An acyl carrier protein offers a binder a small surface of mixed character, with exposed hydrocarbon side chains lying among acidic ones. A partner has to cover the greasy patches without stranding a carboxylate away from both water and a polar partner. Here the target is a bacterial acyl carrier protein, and the binder is a nanobody.

Target sequence: MMSLEQVFANALGIELATVNDALAYNSIPQWDSVAHMGLIAQLEDAYGMLLDTDDIIDMSSVGKAREILAKYDVVL

Starting nanobody: QVQLQESGGGLVQAGGSLRLSCAASGNIFSFNVMGWYRQAPGKEREFVAGINRRRSVYADSVKGRFTISRDNAKNTVYLQMNSLKPEDTAVYYCAAFSFPLREYYWGQGTQVTVSS

Backbone model:
């Protein structure tokens, strides 16, 4: 199973070493609104689940993504 | 209140093309992104394509075949679907999201059926 950091790095096209829980939506140019939609799709595929629309909108950082995915029983 | 209405669906032969439209009845400039999702019978909803003011993103399954575009003067987003395959058969939904305002809207869907 791919780590959460690796999924983010792949989806956003950024270096793994720059991914940490503080990384946030719109804090870097690579994580804009369309990248977010692609990221959500890659997270859903990587962990075999579908996010509710509210959770899609609420996923404002890598740390927040970790909290949200725990709701879906994703073990990170 | 924003309403989204899809149109342009229908029956088409494999290898054919369709152009979907999503007309917004309100001010879409407040949205950060608009896009298309689809849901085939007995399957989960999946992302197809998204567009913001700068660029577009596509699901791997449609890259090179589908093109999303936007006409801000008409408050309309388009999905040009070329080289259609039977597996593209689905109800296609338009969506709009505003992340700062925590708003989202979904259209009611338009059926696309691709026959072999």
């Amino acid at each position: 199973m791919m780590s959460l950091e690796q999924v983010f790095a792949n989806a956003l096209g950024i270096e793994l070493a720059t991914v940490n829980d503080a990384l946030a939506y719109n804090s870097i140019p690579q994580w804009d609104s369309v990248a977010h939609m692609g990221l959500i799709a890659q997270l859903e595929d990587a962990y075999g689940m579908l996010l509710d629309t509210d959770d899609i909108i609420d996923m404002s950082s890598v740390g927040k993504a970790r909290e949200i995915l725990a709701k879906y029983d994703v073990v990170l | 209140q924003v309403q989204l209405q899809e149109s342009g669906g229908g029956l088409v032969q494999a290898g054919g093309s369709l152009r979907l439209s999503c007309a917004a009845s309100g001010n879409i400039f407040s949205f950060n992104v608009m896009g298309w999702y689809r849901q085939a019978p007995g399957k989960e909803r999946e992302f197809v394509a998204g567009i913001n003011r700068r660029r577009s993103v596509y699901a791997d399954s449609v890259k090179g075949r589908f093109t999303i575009s936007r006409d801000n003067a008409k408050n309309t987003v388009y999905l040009q679907m070329n080289s259609l395959k039977p597996e593209d058969t689905a109800v296609y939904y338009c969506a709009a999201f505003s992340f700062p305002l925590r708003e989202y809207y979904w259209g009611q869907g338009t059926q696309v059926t691709v026959s072999s």

All structures here are predicted, and every verdict on binding comes from scoring those models, not from experiment. Numbering is sequential along each chain, with no antibody scheme applied, and mutations are always in the nanobody.

In the starting model, CDR1, CDR2 and the framework residues Y37 and F47 meet the target helix running from S33 through M37 to A41. CDR3 reaches across to target residues T53 through D58. Each mutant is built on, and compared with, the baseline, meaning the best design so far.

The first mutant is Y104→R, in CDR3, where the tyrosine lies against target T53 and D54 and hydrogen-bonds to the latter. It scores below the baseline. No reliable binding mode emerges, so the new contacts are unknown. An arginine might seem a natural partner for an aspartate, but a long, charged chain may fit this spot poorly.

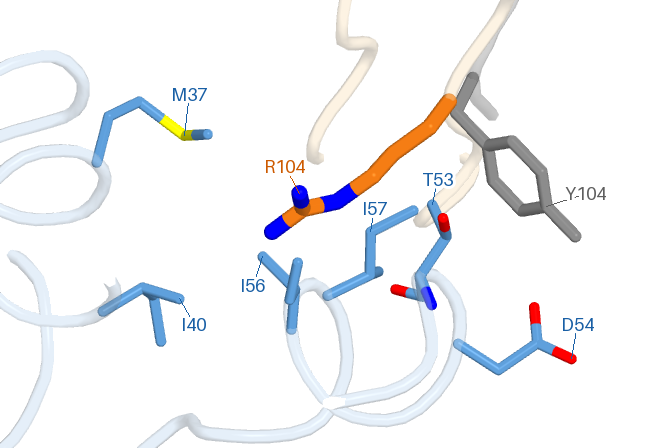
Y104→R overlaid on the baseline complex near target T53, D54 and I57, with the old side chain gray, the new one orange and target residues blue. Throughout, dashed lines are the polar contacts of just the one model drawn; a bond that most other predictions lack is treated as absent in the text.

Next comes V33→I + R102→M + Y104→W. In CDR1, V33 touches target S33, V34 and M37; in CDR3, R102 rests on target I57 and pairs with D58, while Y104 meets T53 and D54. The combination is expected to reduce affinity. The model cannot settle on a complex, and either the added bulk or the lost charge could be responsible.

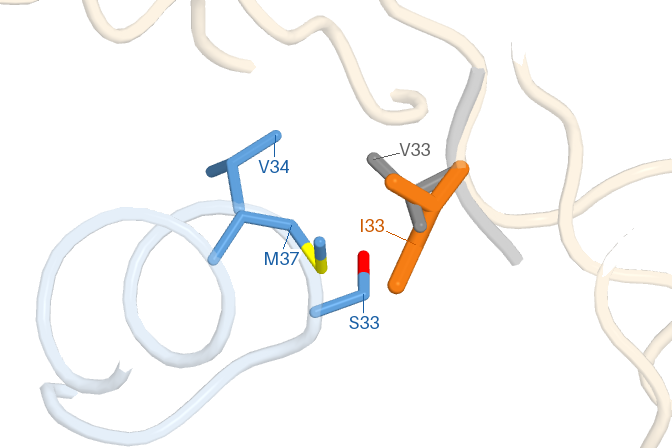
V33→I overlaid on the baseline complex beside target S33, V34 and M37.

N52→S + R55→K alters CDR2. The asparagine hydrogen-bonds to target D32 and S33, the arginine forms a salt bridge with target D32, and both touch target V34. This pair scores below the baseline, with its placement uncertain. Polarity and charge are conserved, which suggests that reach and hydrogen-bond geometry matter at one or both positions.

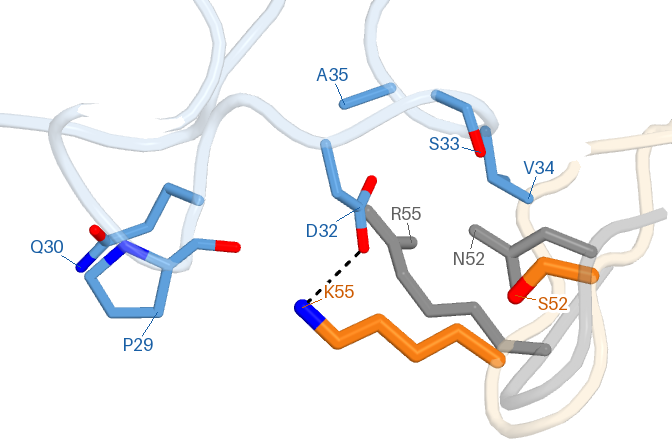
N52→S and R55→K near target D32, S33 and V34.

G50→V + F97→G + F99→P changes a CDR2 glycine that only grazes target V34, along with two CDR3 rings. F97 lies on target M37, T53 and I57, and F99 on target Y25, S33, H36 and I57. Predicted affinity falls, and no dependable complex is found. Removing both rings probably sacrifices much nonpolar contact, although the three effects cannot be separated.

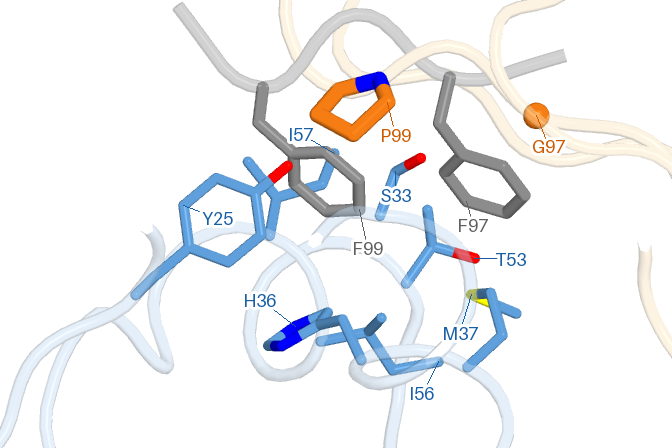
F97→G and F99→P among target Y25, H36, M37 and I57.

V33→W replaces the small CDR1 side chain that sits against target S33, V34 and M37. The mutant scores below the baseline. Its docking is unresolved, but an indole is plausibly too large for a position so close to the target helix.

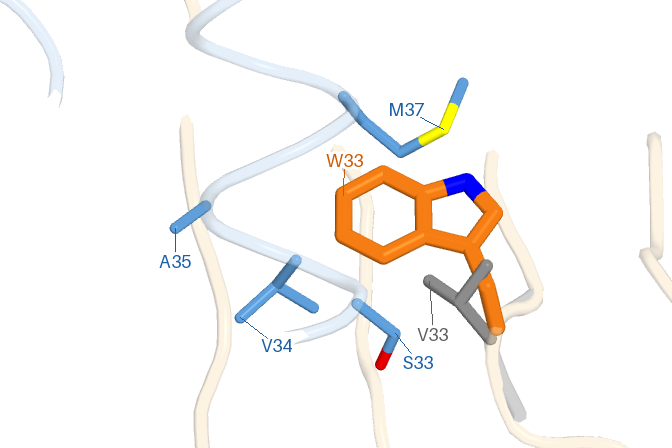
V33→W overlaid on the baseline complex next to target S33, V34 and M37.

R55→F + F97→W + R102→N removes the arginines paired with target D32 and D58 and enlarges the ring on target M37, T53 and I57. The expected result is reduced affinity. With no trustworthy structure to inspect, lost salt bridges and crowding at position 97 both remain candidate explanations.

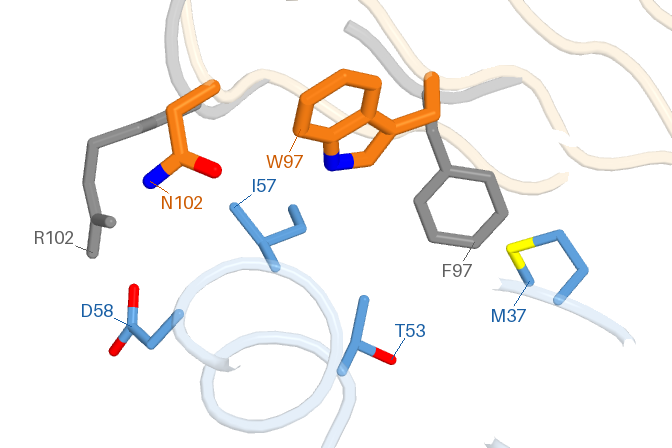
F97→W and R102→N overlaid on the baseline complex near target M37, T53, I57 and D58.

In V57→W + F99→Y, the CDR2 valine starts out touching target V34, and the phenylalanine touches target Y25, S33, H36 and I57. This mutant also scores below the baseline and has no well-defined position on the target. The indole may be too bulky, or the added hydroxyl may lack room or a partner.

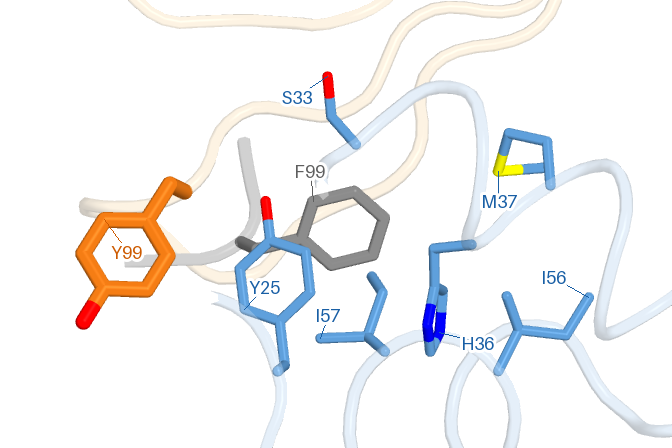
F99→Y overlaid on the baseline complex among target Y25, S33, H36 and I57.

R102→N now appears alone, replacing the side chain that lies along target I57 and pairs with D58. It is expected to reduce affinity. The model offers no firm new contacts, but a short, neutral amide presumably supplies neither the hydrocarbon stem that covers the isoleucine nor a charge to complement the aspartate.

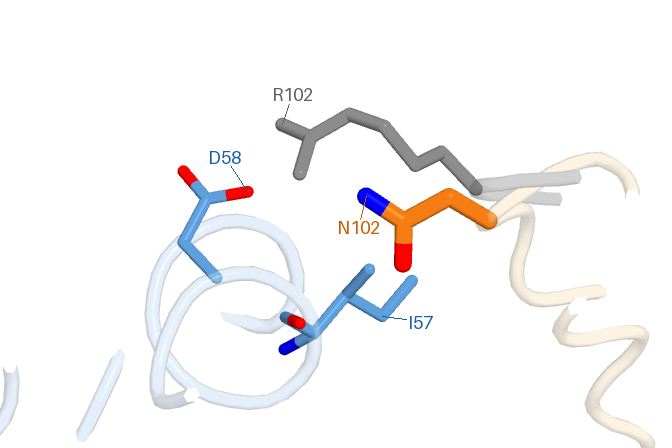
R102→N overlaid on the baseline complex beside target I57 and D58.

F97→I exchanges the ring on target M37, T53 and I57 for a branched aliphatic group. The score drops below the baseline, and the binding mode becomes uncertain. Hydrophobicity alone seems insufficient here; the flat shape and reach of the phenyl ring probably count too.

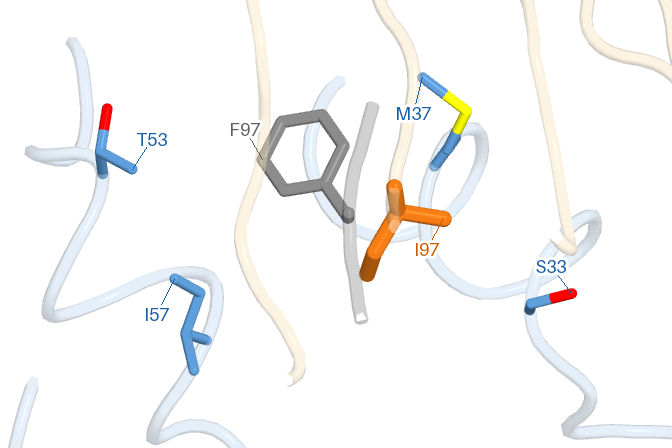
F97→I near target M37, T53 and I57.

N52→T changes the CDR2 residue that hydrogen-bonds to target D32 and S33 and touches V34. Affinity is predicted to decrease, and no convincing complex results. Threonine is shorter and branches near the backbone, so it may be unable to reproduce the amide's bonds.

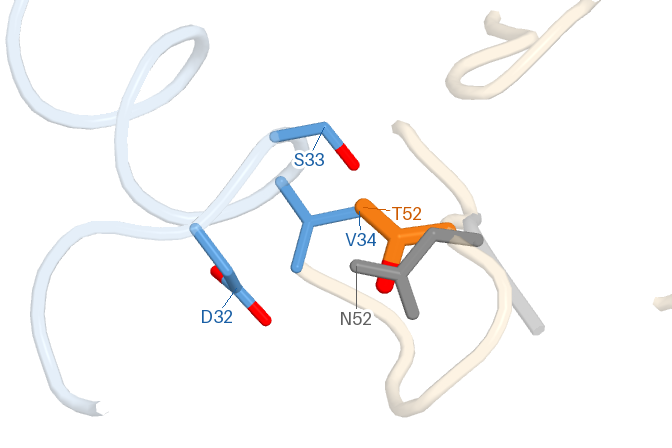
N52→T overlaid on the baseline complex beside target D32, S33 and V34.

M34→V + P100→S involves a CDR1 residue and a CDR3 residue, neither in steady contact with the target. The mutant scores above the baseline and takes its place. The new side chains make no steady contact either, so contacts do not explain the gain. An indirect effect on loop shape is possible, from either mutation or both.

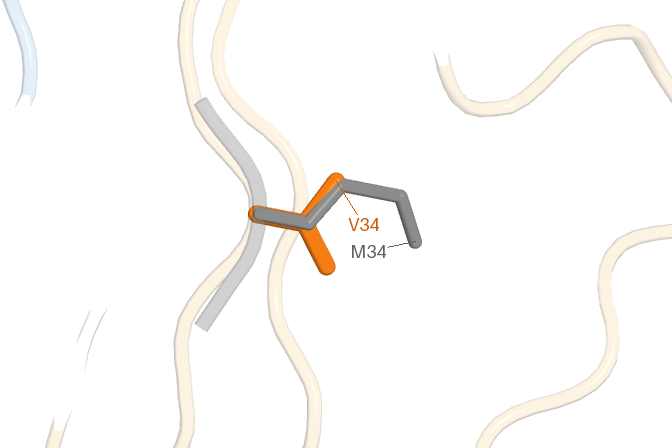
M34→V, with no target residue close enough to be drawn.

V57→L + R102→K + Y104→G follows. In the new baseline, V57 touches target V34, R102 meets target I57 and D58, and Y104 lies on target T53, D54 and I57, hydrogen-bonding to D54. The combination is expected to enhance affinity greatly, and all three mutations are carried forward.

L57 and K102 keep their predecessors' contacts, while G104 gives up the hydrogen bond and only brushes target T53 and I57. Elsewhere, the nanobody's Y37 gains a hydrogen bond to the backbone of target M37, F97 trades target T53 for I56, and F47 leaves target A41. Removing the tyrosine may let the surfaces settle together differently, which a long arginine might not allow, but no mutation can be credited individually.

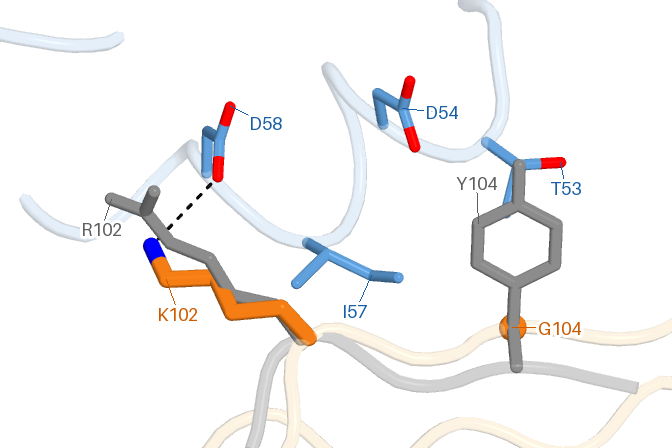
Y104→G and R102→K near target T53, D54, I57 and D58.

N52→R + R55→S + F99→D changes both CDR2 partners of target D32 and the ring that touches target Y25, S33, H36 and I57. It scores far below the baseline, without a credible docked structure. The relocated arginine may not restore the original polar bonds, and a carboxylate is probably costly in the ring's largely nonpolar surroundings.

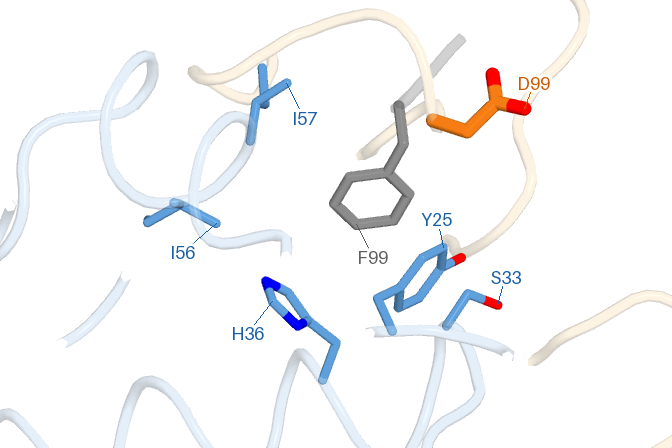
F99→D overlaid on the baseline complex among target Y25, S33, H36 and I57.

E103→L replaces a CDR3 glutamate that has only glancing contact with target I57. A large reduction in affinity is predicted, and the complex is no longer well defined. So faint a contact does not account for this; the glutamate may instead help maintain the loop's conformation.

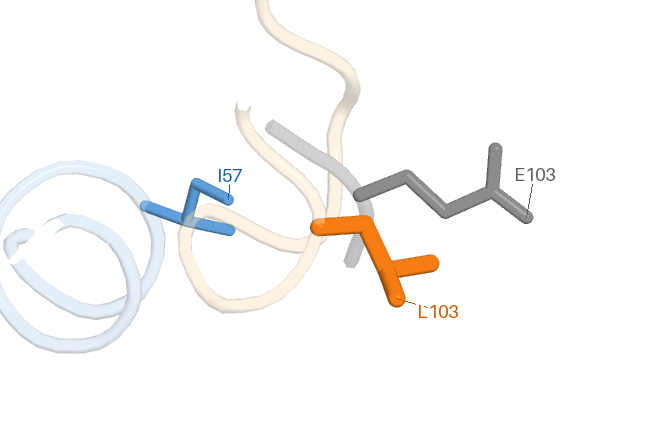
E103→L overlaid on the baseline complex near target I57.

V33→I + G35→E + L57→V alters the valine on target S33, V34 and M37, a CDR1 glycine that just reaches target M37, and the leucine on target V34. The mutant falls far below the baseline in score, and its placement is unreliable. A charge beside the methionine is one plausible cause, though the other two changes may contribute.

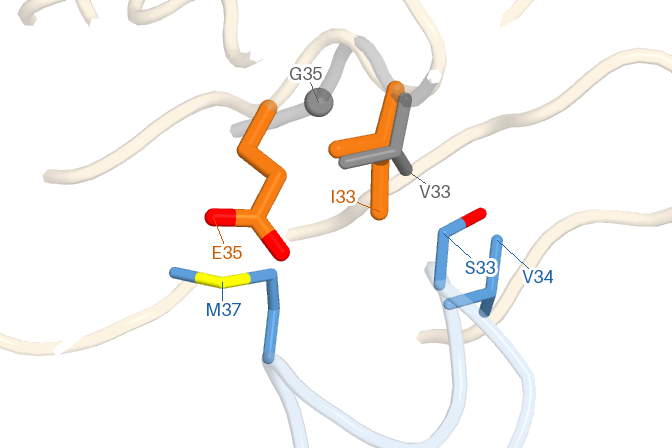
V33→I and G35→E beside target S33, V34 and M37.

N32→D changes a CDR1 residue that meets target S33 through a backbone hydrogen bond. It is expected to enhance affinity and becomes the baseline. The nanobody's new D32 keeps the same bond, so the contacts leave the gain unexplained. The charge might influence the loop or the local electrostatics.

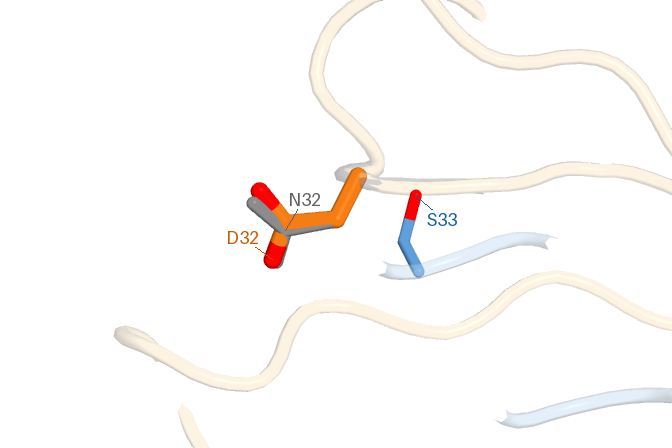
N32→D next to target S33.

F97→Y adds a hydroxyl to the ring that now rests on target M37 and I56. This mutant scores far below the baseline. The nanobody docks differently, with Y97 hydrogen-bonded to the backbone of target A11 and lying against target V34, A35 and G38. The original site probably accommodates the hydroxyl poorly, and the new hydrogen bond evidently does not compensate.

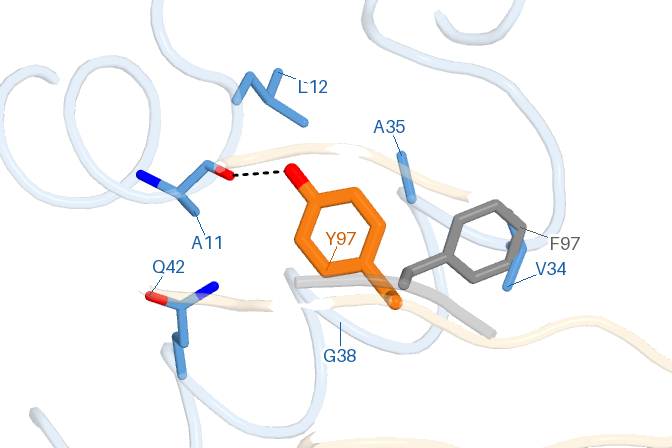
F97→Y near target A11, V34, A35 and G38, with the baseline nanobody overlaid on the mutant's binding mode.

F97→D puts a carboxylate in place of the same ring on target M37 and I56. Expected affinity falls sharply. The aspartate touches only target I57, leaving both former partners behind. Like the isoleucine and tyrosine results, this suggests that the site favors a purely nonpolar ring.

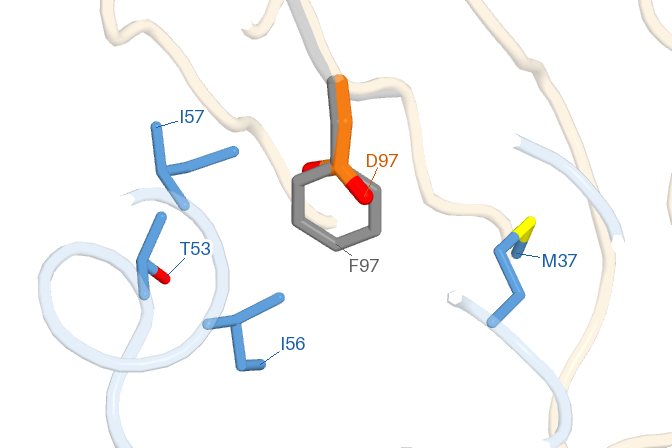
F97→D among target M37, T53, I56 and I57.

V33→T + G35→Q + S98→T changes the valine on target S33, V34 and M37, the glycine at the edge of target M37, and a CDR3 serine that skims target I57. It scores below the baseline. T33 retains only target S33, Q35 lies on target M37, and T98 has no steady contact. The nanobody's R54 gains a salt bridge to target D32, and F97 picks up target T53 and I57. Lost nonpolar contact at position 33 may outweigh these additions, but the mutations are not separated.

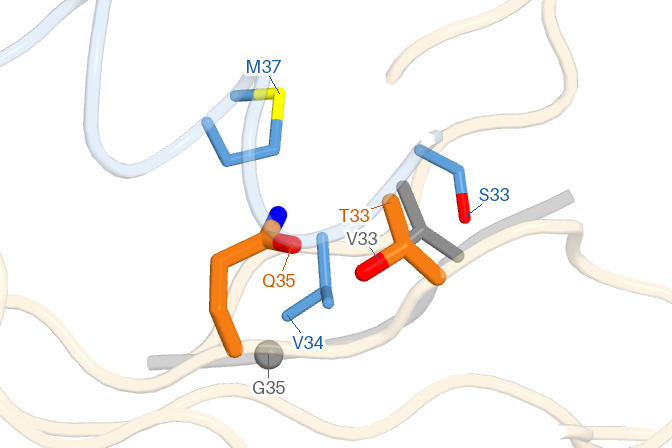
V33→T and G35→Q beside target S33, V34 and M37.

The best design overall is therefore N32→D + M34→V + V57→L + P100→S + R102→K + Y104→G. It scores far above the starting nanobody, and its interface is predicted with confidence.

Final nanobody: QVQLQESGGGLVQAGGSLRLSCAASGNIFSFDVVGWYRQAPGKEREFVAGINRRRSLYADSVKGRFTISRDNAKNTVYLQMNSLKPEDTAVYYCAAFSFSLKEGYWGQGTQVTVSS

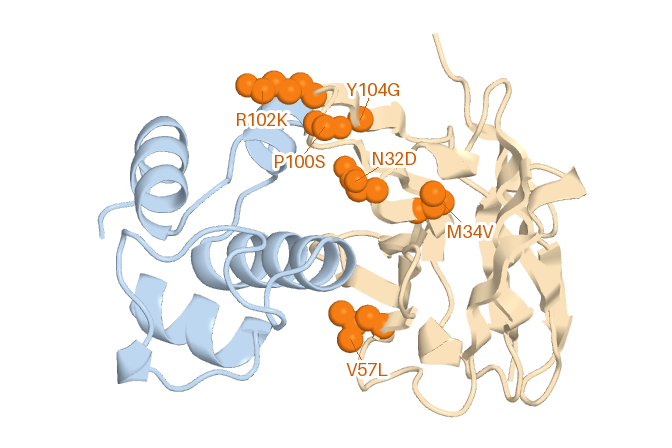
The whole final complex, with the target pale blue, the nanobody pale orange and the side chains that differ from the start as orange spheres.

For this target, the predictions favor a closely fitted nonpolar center. The binder's F97 covers target M37 and I56, F99 lies among target Y25, S33, H36 and I57, and a compact V33 and an aliphatic L57 meet target V34. The framework contributes as well, with Y37 and F47 on target M37, R45 paired with target E44, and W106 hydrogen-bonded to target T53, although these positions are never varied.

Around that center, the models favor the N52 amide and the R55 guanidinium facing target D32, and a long, basic side chain at binder position 102. In the final model this lysine rests on target I57 without a steady salt bridge to D58. Aspartate is preferred at binder position 32 and glutamate over leucine at 103, while G104, V34 and S100 in the binder are supported only as parts of combinations.

The predictions argue against a bulky residue at binder position 33, polar or branched replacements for F97, shorter side chains at 52 and 102, and arginine at 104. They also caution against treating a residue with little target contact as free to change, since such positions figure in both a predicted gain and a large predicted loss.